# Substitutions at a minibinder's interface with HypA

The binder covers a mostly helical surface of the hydrogenase maturation factor HypA from Actinoplanes xinjiangensis, where a hydrophobic patch lies beside a histidine and several acidic side chains. It is a 77-residue minibinder that meets this surface with a helix, two strands and nearby loops. The structures and the effects of each substitution are all computational predictions, not measurements.

Target sequence: MHELAIAENIVDTVCTRAAGRPVRRVILRIGALTAVLPDHMRFCFELAATGTAAHGAALDLDLRPAVVFCRTCRIEQRLPDRIPLCPCGSADVTVTTGRELDIIAMETA

Starting binder sequence: QFIGAEDLDEEAIREFFPDDPEMAEIVLEVRRRKLLKGMKYDPETNTAIPLFGKPGAKPSEWPEVRAPLKKPPAFAQ

Predicted starting complex, target first:
Amino acid sequence: MHELAIAENIVDTVCTRAAGRPVRRVILRIGALTAVLPDHMRFCFELAATGTAAHGAALDLDLRPAVVFCRTCRIEQRLPDRIPLCPCGSADVTVTTGRELDIIAMETA
Amino acid sequence: QFIGAEDLDEEAIREFFPDDPEMAEIVLEVRRRKLLKGMKYDPETNTAIPLFGKPGAKPSEWPEVRAPLKKPPAFAQ
């Protein structure tokens, strides 16, 4: 049930920052390794925002790919799935992108 | 088309989302919080539309949150 809890934290954060002003738009960055599905996130955000200053706010998603640096291959590899394992089979990787979960912008009335 | 909260037990909610058990779990959590007031099904768009509301909100003020489905619910097949 992580998407609903995430959405509730996002709504609480933006409402606190809005300081009583209506929230019109939120831009949320989501990495592919978070296992957060865009459609579920949109649903949960709309649900969590109900009855708050963020009710009816637009939610824009900035989706980021999963990229690792493989220390065996010594190059960056884009991952097709959510497993932080190089296509070569190595687990000796450093995640470069894909774990983002950030509010990168918001608009208020 | 509308099913009230008193008729939306766990099985009924899971039947809305046969191919999306994670969505069913989200809606079930809303039900546990006593915020789920009902659900509509729109066969033209194959969309589940949970209705939920704050205490004291009028039914006309209940927000509709649309959840497009991948396959029709079992009761619609």

Each mutant is built on, and compared with, the best design so far, called the parent sequence.

## Around the target's Phe43 and Thr50

The first mutant has valine in place of Pro50, a residue on the binder's second strand that rests against the target's Phe43. In our computational screen, the substitution is predicted to strengthen binding greatly. Val50 meets the same ring, so the gain may come from a better fit or from valine's preference for strands, where it supplies the backbone NH that proline lacks. Val50 joins the parent sequence.

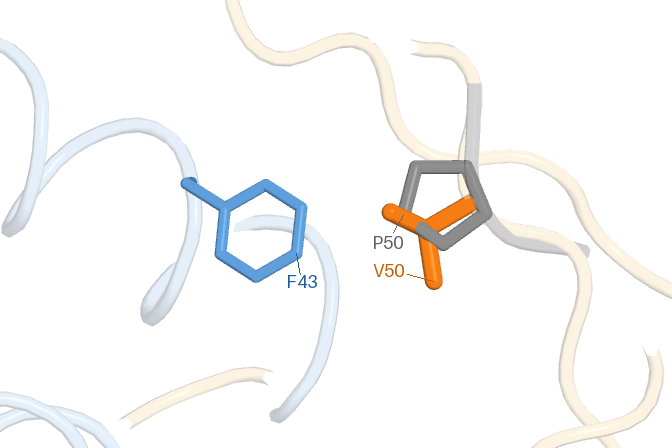
Valine in place of Pro50 beside the target's Phe43, with the old side chain gray, the new one orange and the target's residues blue. Only one of the repeated predictions is pictured each time, with dashes for its possible hydrogen bonds; a bond that most other predictions lack is treated as absent in the text.

Alanine goes in place of Met23, which extends from the binder's second helix to the target's His40 and Phe43. This variant should bind far less tightly than the parent sequence. It cannot be placed reliably on the target, so its contacts are unknown. A methyl group is probably too short to span both rings, and Met23 stays.

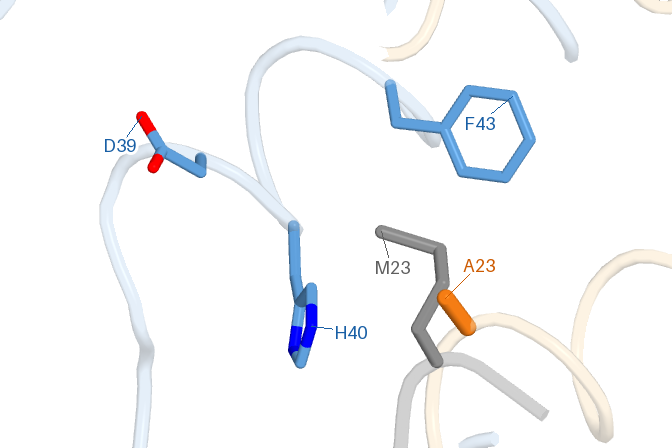
Alanine in place of Met23, with the target's Asp39, His40 and Phe43.

Leucine goes in place of Pro63, a binder loop residue touching the target's Thr50. Predicted binding is sharply down against the parent sequence. Leu63 still touches Thr50, so the contacts do not explain the loss. The loop may accommodate a larger side chain poorly, and proline is retained.

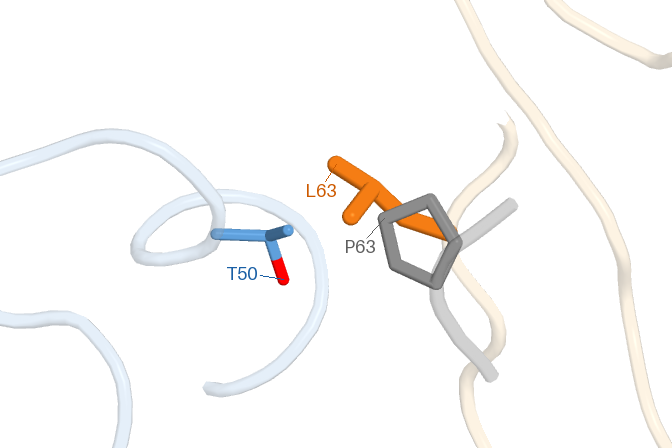
Leucine in place of Pro63, beside the target's Thr50.

## Along the binder's second helix

Leucine goes in place of Glu29, which lies against the target's Met1. When modeled, this substitution appears to impair binding. Leu29 contacts the target's Leu4 instead. A plausible reading is that this position suits a flexible, charged side chain better than a hydrophobic one, and the parent sequence is unchanged.

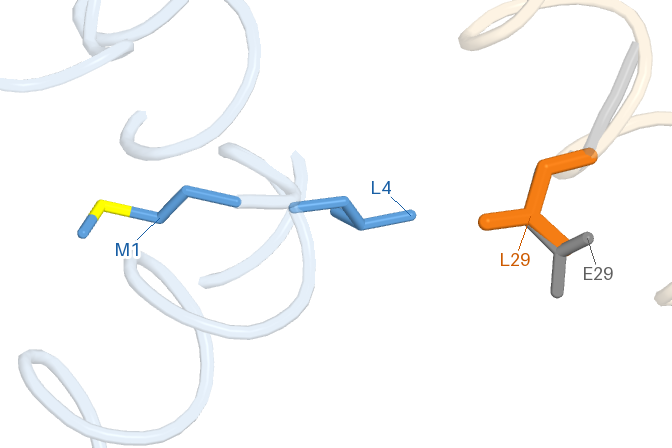
Leucine in place of Glu29, with the target's Met1 and Leu4.

The next mutant has tryptophan in place of Glu29, the same neighbor of the target's Met1. Computed against the parent sequence, the outcome is strongly negative for binding. Trp29 reaches the target's Met1 and Leu4, but the binder's Val65 loses contact with the target's Leu47. The bulky ring may nudge the binder away from the hydrophobic patch. Glu29 stays.

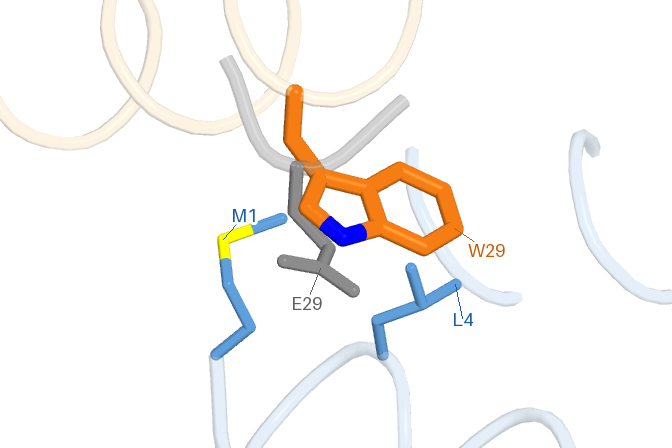
Tryptophan in place of Glu29, with the target's Met1 and Leu4.

A double mutant has leucine in place of Met23, which contacts the target's His40 and Phe43, and aspartate in place of Val30, which only grazes the target's Leu47. The screen predicts weaker binding for the pair. The binder now sits differently, with Leu23 against the target's Arg21 and Asp30 in a salt bridge with the target's Arg17. Either losing methionine or placing a charge near Leu47 could disfavor the original arrangement. Neither substitution is kept.

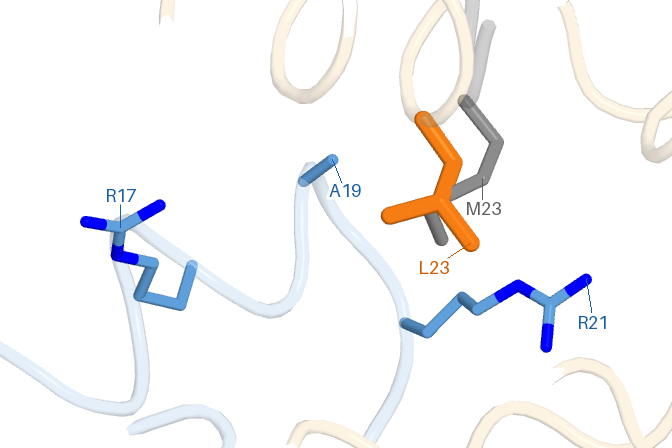
Leucine in place of Met23, with the old binder laid onto the new pose and the target's Arg17, Ala19 and Arg21 drawn.

## Beside the target's Leu47 and Thr50

Leucine goes in place of Phe52, a second-strand residue that covers the target's Leu47 and Thr50. This variant is expected to bind less tightly than the parent sequence. Leu52 keeps both partners, while the binder gains a hydrogen bond from Glu22 to the target's His40 and a contact from Val27 to the target's Phe43. The loss despite these additions suggests that a flat ring fits here better than a branched side chain. Leucine is dropped.

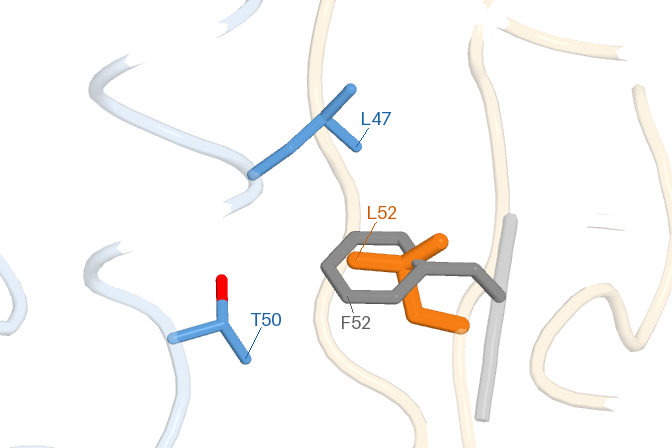
Leucine in place of Phe52, with the target's Leu47 and Thr50.

Arginine goes in place of both Lys37, a first-strand residue with no lasting target contact, and Pro63, next to the target's Thr50. With these two on the binder, predicted binding is down. Arg37 finds no stable partner, and Arg63 still meets Thr50. Bulk in the loop may again be the trouble, though the two effects cannot be separated. Neither is carried forward.

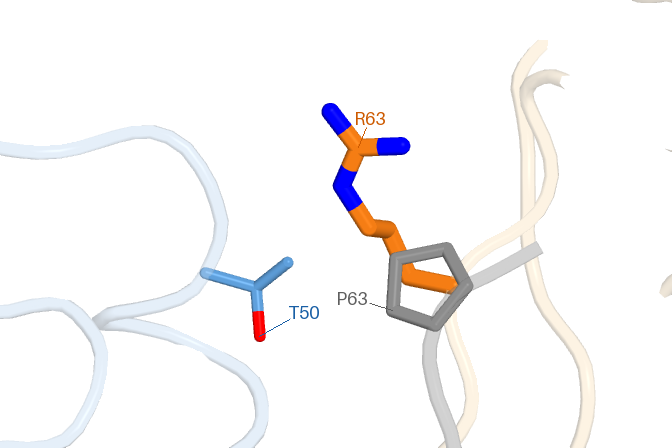
Arginine in place of Pro63, beside the target's Thr50.

## Facing the target's His40 and Phe43

This mutant has serine in place of Asp20, a loop residue that lies against the target's His40 and hydrogen-bonds to it. It also has leucine in place of Arg66, a third-strand residue that brushes the target's Phe43 and Glu46. The modeled pair appears to impair binding severely.

Ser20 keeps the hydrogen bond but loses the packing, and Leu66 remains marginal. The binder's Val27 gains contact with the target's Phe43, and its Lys54 hydrogen-bonds to the target backbone at Ala48 and Thr50. Its Glu22 also no longer sits close to the target's like-charged Glu3. These seemingly favorable shifts do not explain the loss, and this mutant alone cannot assign it to either substitution. Both are dropped.

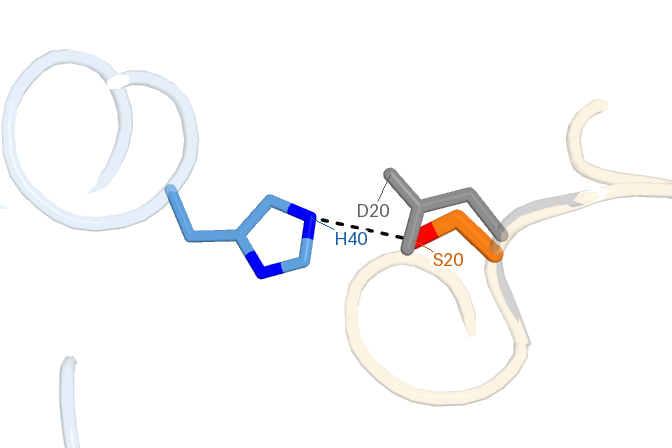
Serine in place of Asp20 in the double mutant, beside the target's His40.

Isoleucine goes in place of Met23, the helix residue spanning the target's His40 and Phe43. The computed outcome is strongly negative for binding. Ile23 touches both rings, and the binder's Val27 also reaches Phe43, so the contacts offer no explanation. Methionine's flexible, unbranched chain probably fits in a way that a shorter, branched one cannot. Met23 is retained.

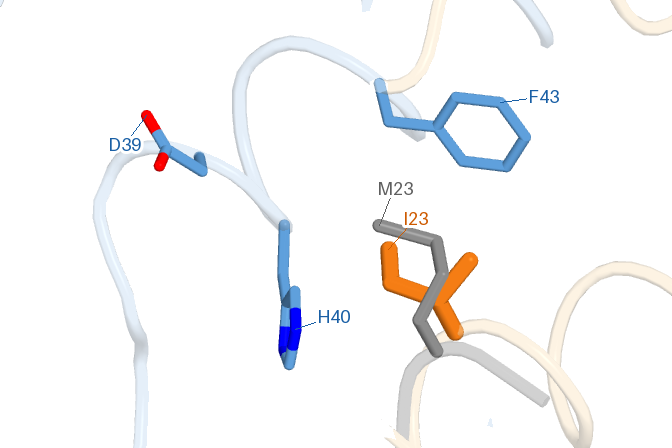
Isoleucine in place of Met23, with the target's Asp39, His40 and Phe43.

Serine goes in place of Val65, a third-strand residue nestled among the target's Phe43, Glu46 and Leu47. In our screen, this is predicted to weaken binding greatly. Ser65 still touches Phe43 and hydrogen-bonds to its backbone and to Glu46, but no longer reaches Leu47. The new bonds probably cannot repay the lost hydrophobic contact and the cost of stripping water from a hydroxyl. Val65 stays.

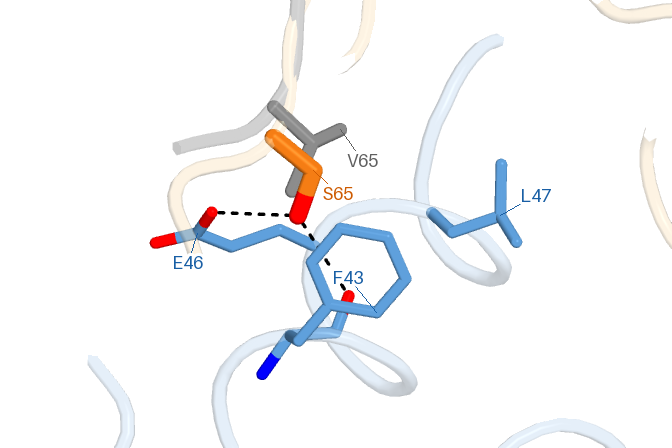
Serine in place of Val65, with the target's Phe43, Glu46 and Leu47.

Serine in place of Asp20, the loop partner of the target's His40, now comes alone. The variant is expected to bind far less tightly than the parent sequence. Ser20 again keeps the hydrogen bond without the packing, so this substitution could account for the double mutant's loss. Aspartate's greater reach and negative charge may both suit the histidine, and it is retained.

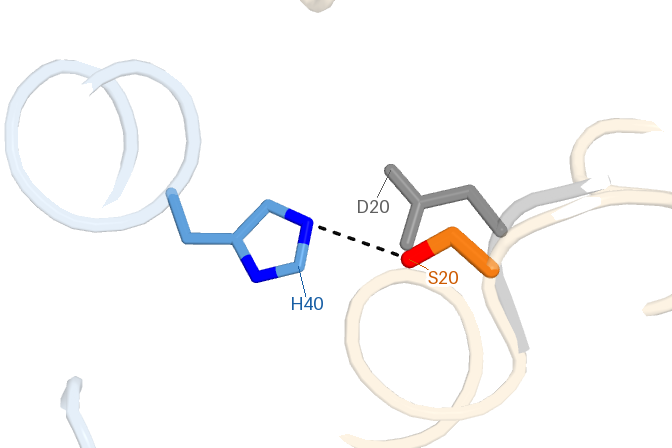
Serine alone in place of Asp20, beside the target's His40.

## The flanks of the hydrophobic patch

Leucine goes in place of Arg33, a second-helix residue that forms a salt bridge with the target's Glu8. With leucine on the binder, predicted binding is far down. Leu33 makes only a glancing contact with the target's Leu4. The likely cause is the loss of the charge pair with little packing in return. Arg33 stays.

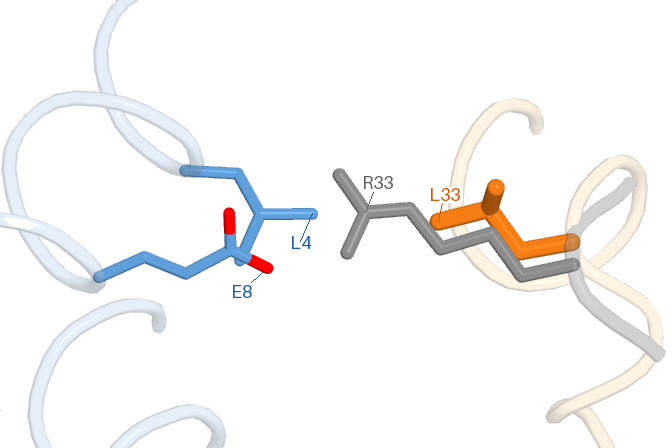
Leucine in place of Arg33, with the target's Leu4 and Glu8.

Two substitutions come together on the binder's second strand: serine in place of Thr47, which has no persistent target contact, and histidine in place of Phe52, which covers the target's Leu47 and Thr50. Modeled together, they appear to enhance binding. His52 keeps both contacts, Ser47 has no regular partner, and the binder's Val30 now settles against the target's Leu47. Histidine preserves a flat ring and adds polarity that may suit Thr50, but neither substitution can take sole credit. Both enter the parent sequence.

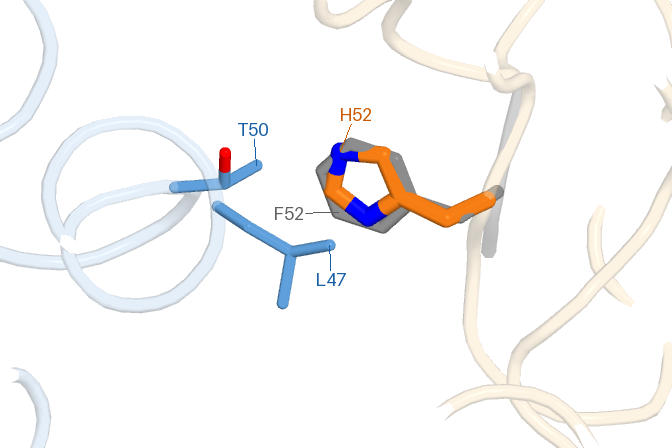
Histidine in place of Phe52, with the target's Leu47 and Thr50.

Histidine goes in place of Glu22, a second-helix residue that touches the target's His40 and lies near its negatively charged Glu3. Computed against the parent sequence, the outcome is positive for binding. His22 keeps the His40 contact, rests against Glu3 and hydrogen-bonds to it. Trading charge repulsion for a hydrogen bond probably explains the gain, and His22 is carried forward.

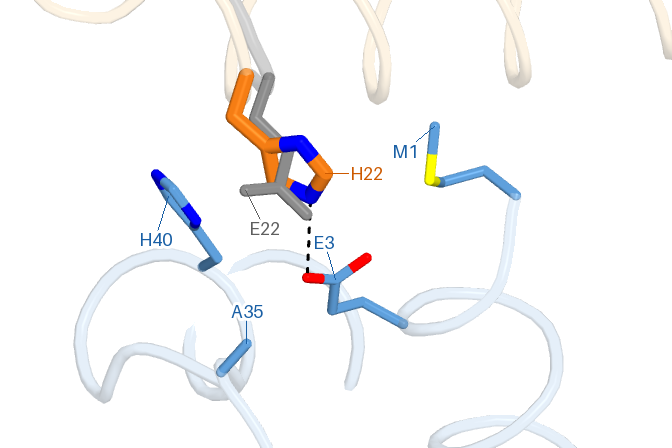
Histidine in place of Glu22, with the target's Met1, Glu3, Ala35 and His40.

Alanine goes in place of Pro63, the loop's contact with the target's Thr50. This variant is expected to bind about as well as the parent sequence. Ala63 hardly reaches Thr50, which suggests that staying small matters more here than the contact or proline's rigidity. The parent sequence keeps Pro63.

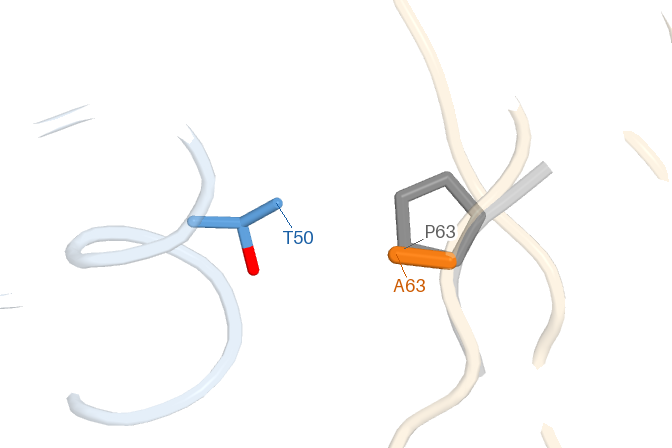
Alanine in place of Pro63, beside the target's Thr50.

## The whole interface

The best design carries His22, Ser47, Val50 and His52. It is predicted to bind far better than the starting design, and its interface is modeled with confidence.

Final binder sequence: QFIGAEDLDEEAIREFFPDDPHMAEIVLEVRRRKLLKGMKYDPETNSAIVLHGKPGAKPSEWPEVRAPLKKPPAFAQ

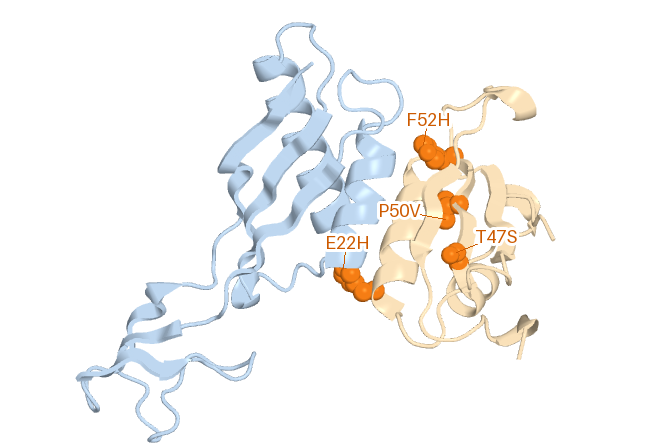
The final complex, with the target pale blue, the binder pale orange and the side chains that differ from the start as orange spheres.

The predictions favor closely fitted hydrophobic cover for the target's Phe43 and Leu47. On the binder, that means flexible methionine at 23 and valine at 50 and 65, supported by Ile26, Val30 and Ala67. A flat ring is preferred at 52, with histidine favored in the company of Ser47. Around this core, they favor matched polar partners: Asp20 for the target's His40, His22 for its Glu3 and Arg33 for its Glu8.

They disfavor bulk at binder position 63, large hydrophobic residues at 29, an acid at 22, and short or branched replacements at 23. Serine at 20 or 65 and loss of the positive charge at 33 also fare poorly. Extra hydrogen bonds or contacts are not predicted to make up for losing a side chain that already fits.